Client: The target is a bacterial Rieske domain-containing protein: MDHVKMAHVSEFQEERYKTITLLGRHIGIFRRDDGSFFAVEISCKHQGANLLAGYHGGTIVACPRHYWQYDLESGHCLNHESVPLRHYGVRREGDDILVTITPVD

The starting nanobody, numbered sequentially along its chain, is: ELQLVESGGGLVQAGGSLTVSCAASGFTFGDVYMGWSRQAPGKERELVAGIYKNGKLIYADTVKGRFTISRDNAKNTLYLQMNSLKPEDTAMYYCARLNLDSDTRKYKYYWGQGTQVTVSG

The two are predicted to dock like this:
């Protein structure tokens, strides 16, 4: 599975997330309270809006257009039928954070 | 056949408490989540609280600290205890189950018909 370095752990000291674009897909990398990381799509499955517009933390986000709500960690849409947000694999090599180029789920 | 029947709604004064229940029947494989959503007239349906199969709980920020979701597996019943109710909590409350369709990888929701909660004050 191909991985790409997309972040460094030092980038998550104040902010607990970073957004990246990978092969035209918008992905958020999030640090958990235990110091582990996950990476997930951040485009709404309804019409593609940015799920992190106005984001201030937490794992539940609401799309600004039609209020589709997602649990970022599970990928589930919690108030509408939807395919889930897809996750990317995350691996640490020292302080480098690497992300798979395709979803793993 | 999967059925979800909500009950326990009603009129309550602001600051009051109310518990709504959802009796579930039927058998489904792949159940991953049960939860409560609500919809006020003219508004989008919004998440209130949920519980995953593994026991993880989630709450909307607007209800965190005031509402408690729980489930009684022996009775196949989901509960939502609502305390410190506000007029803004007025809505139809829907129970939902989420199943993963293994063929499409799309999560399917099964909703009940809802129970009305009205908070005056």
């Amino acid at each position: 599975m191909d991985h790409v370095k997309m972040a460094h752990v030092s980038e998550f000291q104040e902010e607990r997330y970073k957004t990246i674009t990978l092969l035209g897909r918008h992905i958020g990398i999030f640090r958990r309270d235990d110091g582990s990381f996950f990476a997930v799509e951040i485009s709404c499955k309804h019409q593609g809006a940015n799920l992190l517009a106005g984001y201030h933390g937490g794992t539940i986000v609401a799309c600004p257009r039609h209020y589709w709500q997602y649990d970022l960690e599970s990928g589930h849409c919690l108030n509408h039928e939807s395919v889930p947000l897809r996750h990317y694999g995350v691996r640490r090599e020292g302080d480098d954070i690497l992300v798979t180029i395709t979803p793993v789920d | 056949e999967l059925q979800l029947v909500e009950s326990g709604g009603g009129l309550v004064q602001a600051g009051g408490s109310l518990t709504v229940s959802c009796a579930a029947s039927g058998f489904t494989f792949g159940d991953v989540y049960m939860g409560w959503s609500r919809q006020a007239p003219g508004k989008e349906r919004e998440l209130v609280a949920g519980i995953y199969k593994n026991g993880k709980l989630i709450y909307a920020d607007t209800v965190k600290g005031r509402f408690t979701i729980s489930r009684d597996n022996a009775k196949n019943t989901l509960y939502l205890q609502m305390n410190s109710l506000k007029p803004e909590d007025t809505a139809m409350y829907y129970c939902a189950r989420l199943n993963l369709d293994s063929d499409t990888r799309k999560y399917k929701y099964y909703w009940g018909q809802g129970t009305q909660v009205t908070v005056s004050g």

Consultant: All the structures and binding outcomes here are computed predictions, not measurements.

Client: What happens with V32G/Y52T/Y107T? All three original binder residues rest against target H76. Y52 also hydrogen-bonds to target D71 and S74, while Y107 touches target P84 and pairs backbones with S82.

Consultant: This mutant is predicted to diminish binding, so the starting design remains the parent sequence, meaning the best so far. No reliable bound arrangement emerges. Shrinking three side chains around H76 probably removes support, but their effects cannot be separated.

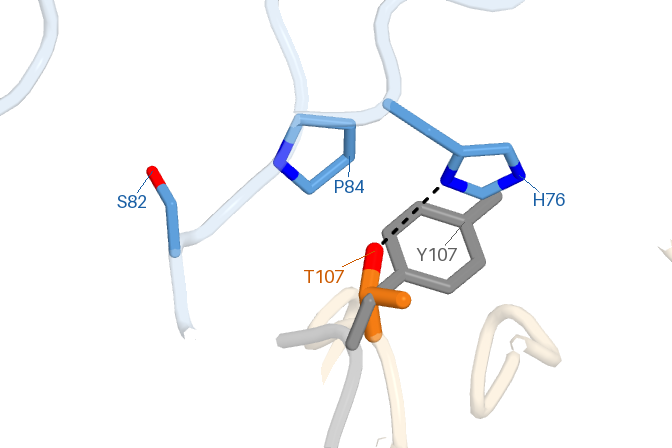
Binder swap Y107T, with the old side chain gray, the new one orange, and target H76, S82 and P84 blue. Here and below, any dashes link polar atoms that lie close in one sampled model; the description keeps to bonds found in a majority of the models.

Client: How about R105L/Y109N in CDR3? Binder R105 hydrogen-bonds to the backbone of target D105 but sits near the similarly charged R86. Binder Y109 lies against target C77 and L78 and hydrogen-bonds to their backbone.

Consultant: It is far inferior by the score, and the binder cannot be placed with confidence. Any relief of charge repulsion may be outweighed by losing the ring and the hydrogen bonds.

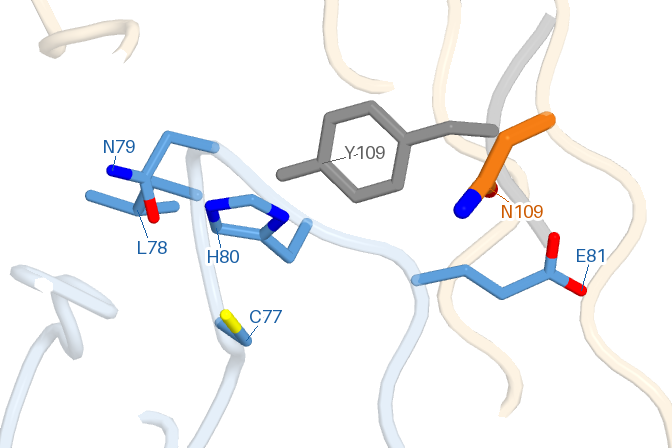
Binder swap Y109N beside target residues C77 through E81.

Client: And Y52G alone, removing the CDR2 side chain that meets target D71, S74 and H76?

Consultant: That is computed to be strongly unfavorable, with no dependable pose. Glycine offers neither the ring nor the hydroxyl and may loosen the loop, which suggests that this side chain matters.

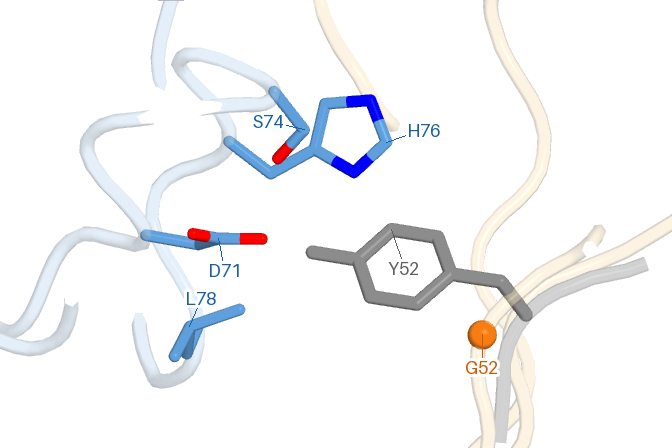
Binder swap Y52G with target D71, S74, H76 and L78.

Client: What of Y52L/Y107S? Both binder tyrosines touch target H76, with one also reaching D71 and S74 and the other S82 and P84.

Consultant: The pair is predicted to diminish binding. Its placement is uncertain, but leucine cannot replace tyrosine's side-chain hydrogen bonds, and serine offers little packing surface, so either could contribute.

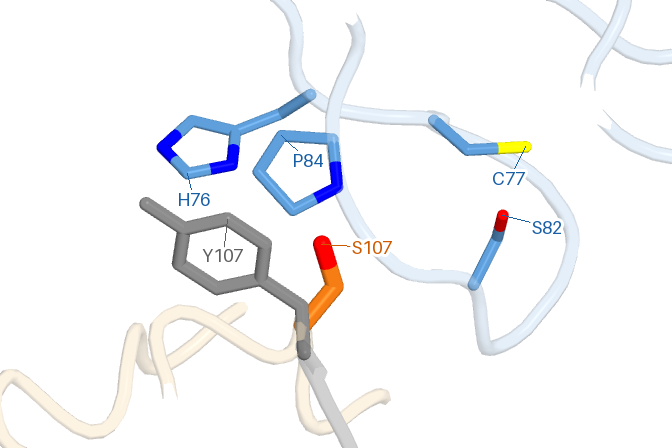
Binder swap Y107S near target H76, C77, S82 and P84.

Client: Next is Y33F/Y52R/R105M. On the target, binder Y33 touches L78, Y52 meets D71, S74 and H76, and R105 lies by R86 and D105.

Consultant: This mutant is predicted to boost binding and becomes the parent sequence. Binder R52 forms salt bridges with target D71 and E73, while F33 only grazes L78 and M105 grazes V83. In the binder's framework, E44 and E46 gain hydrogen bonds to target H80 and Y67, respectively, though binder K56 loses its bridge to D71. Arginine plausibly suits the acidic pair, and removing the charge near R86 may help, but no swap earns the credit alone.

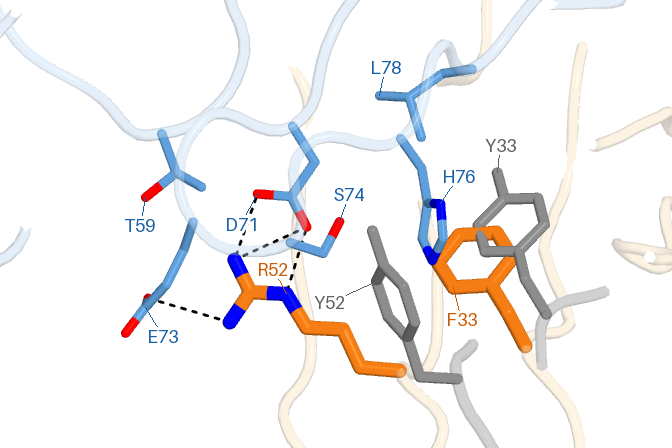
Binder swaps Y52R and Y33F with target D71, E73, S74, H76 and L78.

Client: What does R52I/Y109H do? Binder R52 now bridges target D71 and E73, and Y109 leans on target L78.

Consultant: By the score, it is inferior. I52 finds no lasting contact, H109 moves to target N79, and binder L98 and Y107 lose contacts too. Giving up the salt bridges is a likely cost.

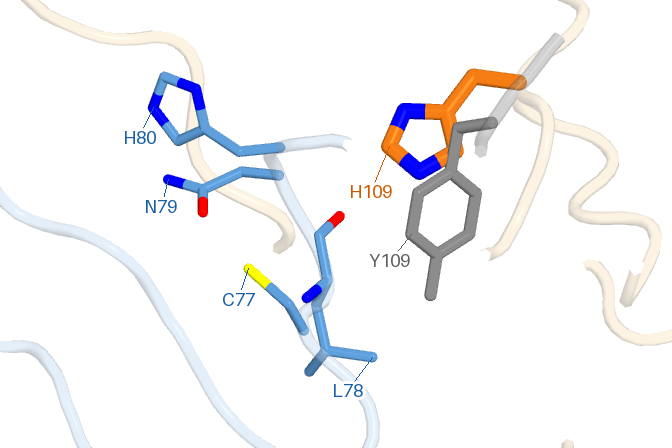
Binder swap Y109H alongside target C77, L78, N79 and H80.

Client: And L98I/Y109F, where binder L98 touches target H76 and Y109 touches target L78?

Consultant: The combination is computed to be unfavorable. The binder adopts a different pose, with both new residues against target Y55 and F109 also against Y67. Even conservative swaps seem able to unsettle the fit.

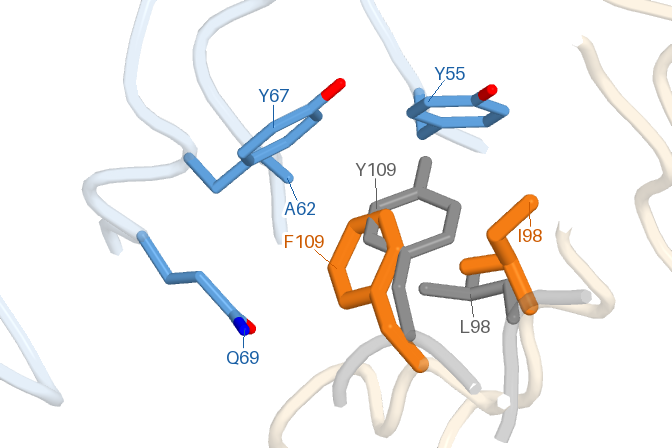
Binder swaps Y109F and L98I near target Y55 and Y67, with the old binder laid onto the new pose.

Client: How does F33L/R52G/T104Y fare? Binder F33 and T104 only brush target L78 and E81, respectively, while R52 holds the acidic pair.

Consultant: It is predicted to diminish binding sharply, and no trustworthy complex emerges. Glycine at 52 is a reasonable suspect given its earlier result, though the other swaps may add to the loss.

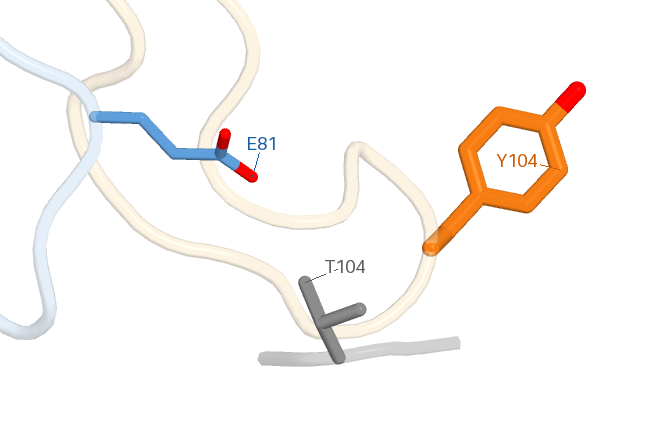
Binder swap T104Y beside target E81, with the mutant laid onto the earlier design's pose.

Client: What about R52H/K106T/Y109D? Binder R52 pairs with target D71 and E73, K106 lies along E81 and S82, and Y109 meets L78.

Consultant: This one is far inferior by the score, and its position on the target is unresolved. Removing two positive charges and adding a negative one probably suits this acidic surface poorly.

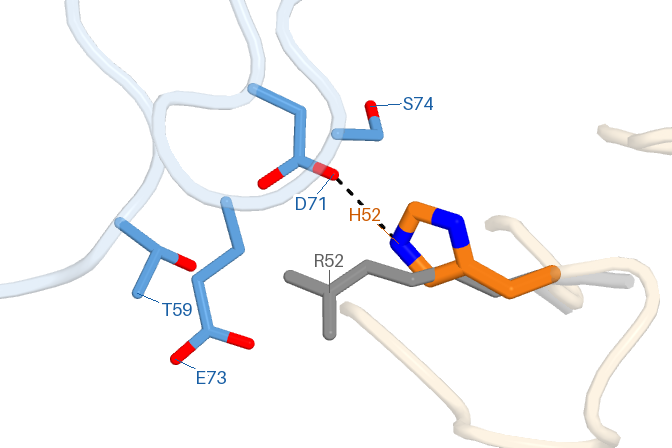
Binder swap R52H with target T59, D71, E73 and S74.

Client: Take R52L/L98W, changing the binder's partners for target D71 and E73 and for target H76.

Consultant: It is computed to be highly unfavorable. L52 only skims D71 and H76, W98 settles against target L78, and binder E44 loses its hydrogen bond to target H80. The added hydrophobic bulk apparently cannot compensate for the salt bridges, and tryptophan may be too large for leucine's place.

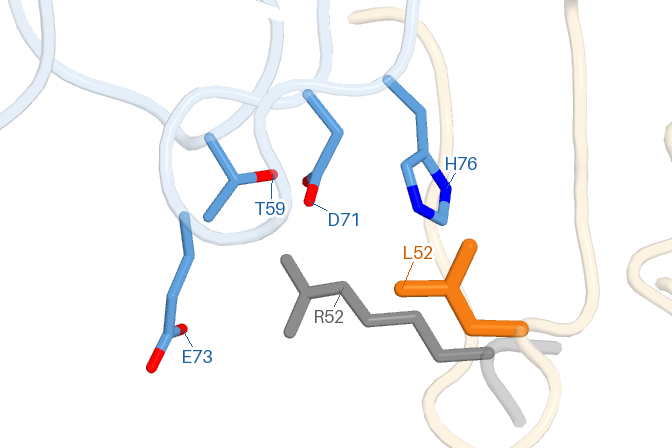
Binder swap R52L near target T59, D71, E73 and H76.

Client: What if R52H is the only swap, opposite those same target acids?

Consultant: The mutant is inferior by the score. H52 hydrogen-bonds to D71, but both salt bridges disappear. Histidine is shorter and mostly neutral, so this comparison suggests that arginine's reach and charge are valuable.

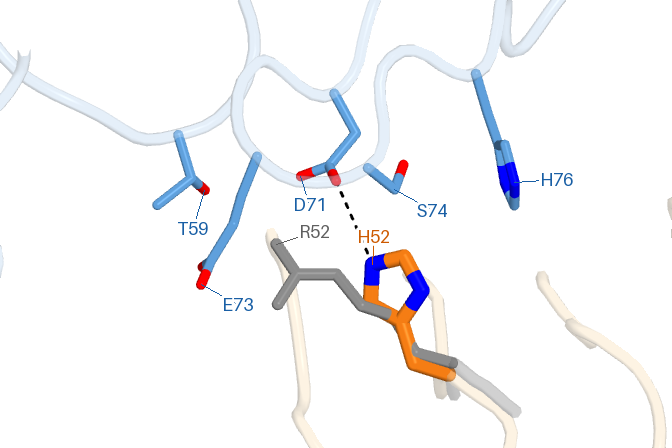
Binder swap R52H among target T59, D71, E73, S74 and H76.

Client: And D31I/Y109L? Binder D31, in CDR1, has no stable target contact, while Y109 rests on target L78.

Consultant: Together they are computed to be favorable, and both enter the parent sequence. I31 still has no steady partner, L109 touches target L78 and N79, and the bond from binder E44 to target H80 is lost. An aliphatic side chain may fit this target loop better, or removing D31's negative charge may help near an acidic surface.

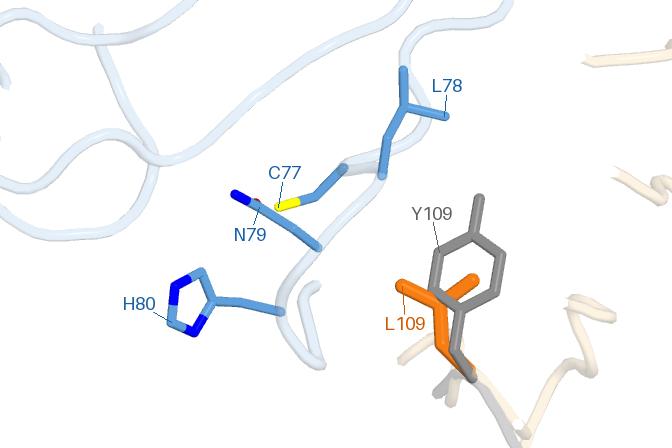
Binder swap Y109L against target C77, L78, N79 and H80.

Client: What follows from L109V, shortening the binder residue that touches target L78 and N79?

Consultant: Valine is predicted to boost binding, making this the parent sequence. V109 keeps only the N79 contact, and binder K108 stops touching target E81. Those losses do not explain the gain, though a compact, less flexible side chain may be easier to accommodate.

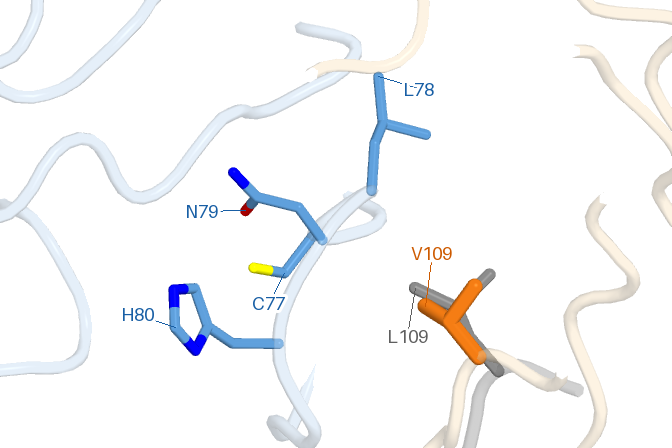
Binder swap L109V beside target C77, L78, N79 and H80.

Client: How about Y59I/L98N? Binder Y59 lightly touches target I60, and L98 sits against target H76.

Consultant: The score makes it far inferior. I59 has no persistent contact, N98 only grazes target H76 and C77, and binder R52 loses its bridge to E73. A polar amide may be a poor substitute for leucine's packing, although Y59I could also matter.

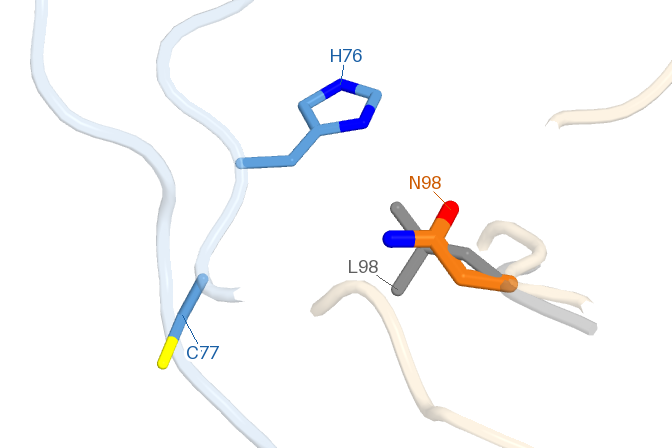
Binder swap L98N with target H76 and C77.

Client: What about restoring two tyrosines with F33Y/V109Y? Binder F33 currently touches target L78, and V109 touches target N79.

Consultant: That is predicted to diminish binding. Y33 keeps L78, while Y109 hydrogen-bonds to the backbone of target C77 and touches E81. However, the pose shifts: binder R52 and K56 lose their bridges to target E73, and E46 loses its hydrogen bond to Y67. The larger residue at 109 may gain a local bond at the expense of the wider fit.

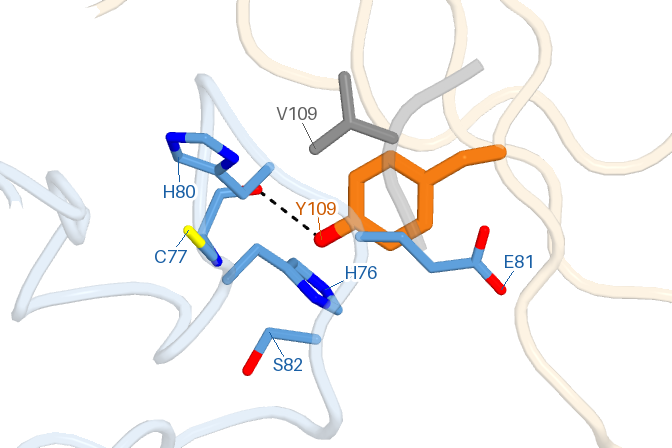
Binder swap V109Y near target C77, H80 and E81, with the old binder laid onto the new pose.

Client: And L98H/K106N? Binder L98 meets target H76, and K106 runs along target E81 and S82.

Consultant: The pair is computed to be very unfavorable. H98 contacts target L78 instead, N106 has no steady partner, and binder Y107 loses both its H76 contact and its backbone bond to S82. The swaps seem to disturb how CDR3 sits on the target.

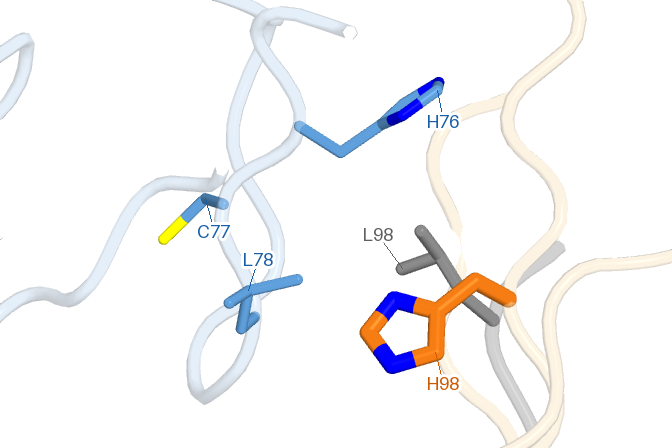
Binder swap L98H next to target H76, C77 and L78.

Client: What does F29S do? Binder F29, in CDR1, has no consistent target contact.

Consultant: It is inferior by the score. S29 has none either, yet binder R45 and E46 lose their hydrogen bonds to target N79 and Y67, despite some new packing elsewhere. The effect looks indirect, perhaps because phenylalanine supports the nanobody's own fold.

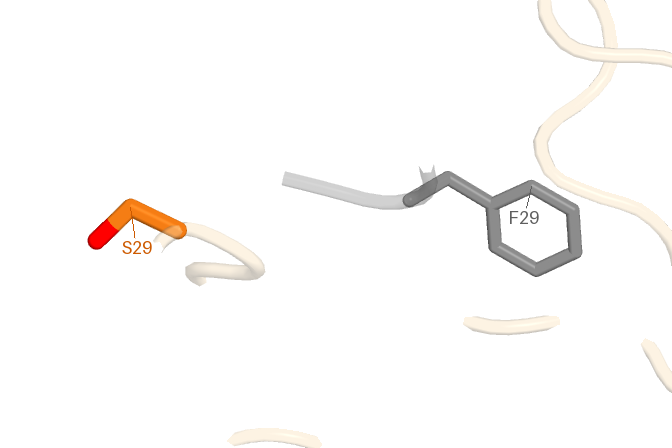
Binder swap F29S, with the old binder laid onto the new pose and no target residue close enough to draw.

Client: Which design comes out best overall?

Consultant: The one carrying D31I/Y33F/Y52R/R105M/Y109V, which is far superior to the start by the score and has a confidently predicted interface: ELQLVESGGGLVQAGGSLTVSCAASGFTFGIVFMGWSRQAPGKERELVAGIRKNGKLIYADTVKGRFTISRDNAKNTLYLQMNSLKPEDTAMYYCARLNLDSDTMKYKVYWGQGTQVTVSG

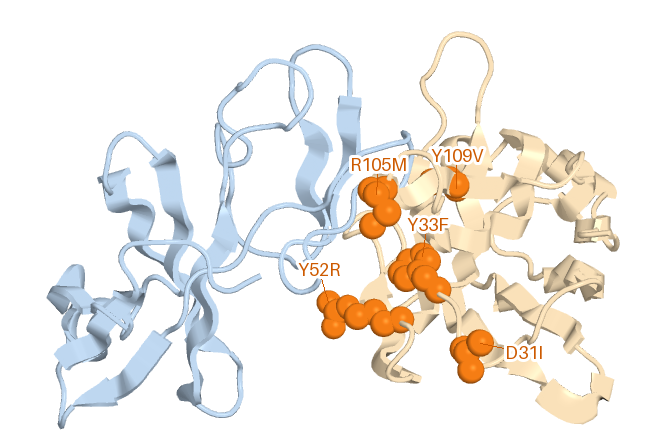
The whole final complex, with the target pale blue, the binder pale orange, and side chains that differ from the start as orange spheres.

Client: So what does this target want from a binder?

Consultant: The predictions favor a long, positive side chain at binder position 52, where arginine reaches target D71 and E73 with K56 alongside. At 109 they favor compact, nonpolar valine against target N79. These two preferences have support from single swaps.

They also favor keeping binder L98 and Y107 on target H76, and K106 along E81 and S82, though that evidence comes from combined swaps. In the modelled complex, binder F33 and L47 cover target L78, I58 rests on T59, I60 and D71, and W111 meets N79. Binder framework residues R45, E46 and L47 add hydrogen bonds to target N79, Y67 and Q69, respectively.

The predictions argue against short or uncharged residues at 52 and, less directly, against rings or polar groups at 109 and replacements for L98. They also favor retaining F29, since a residue can matter without touching the target.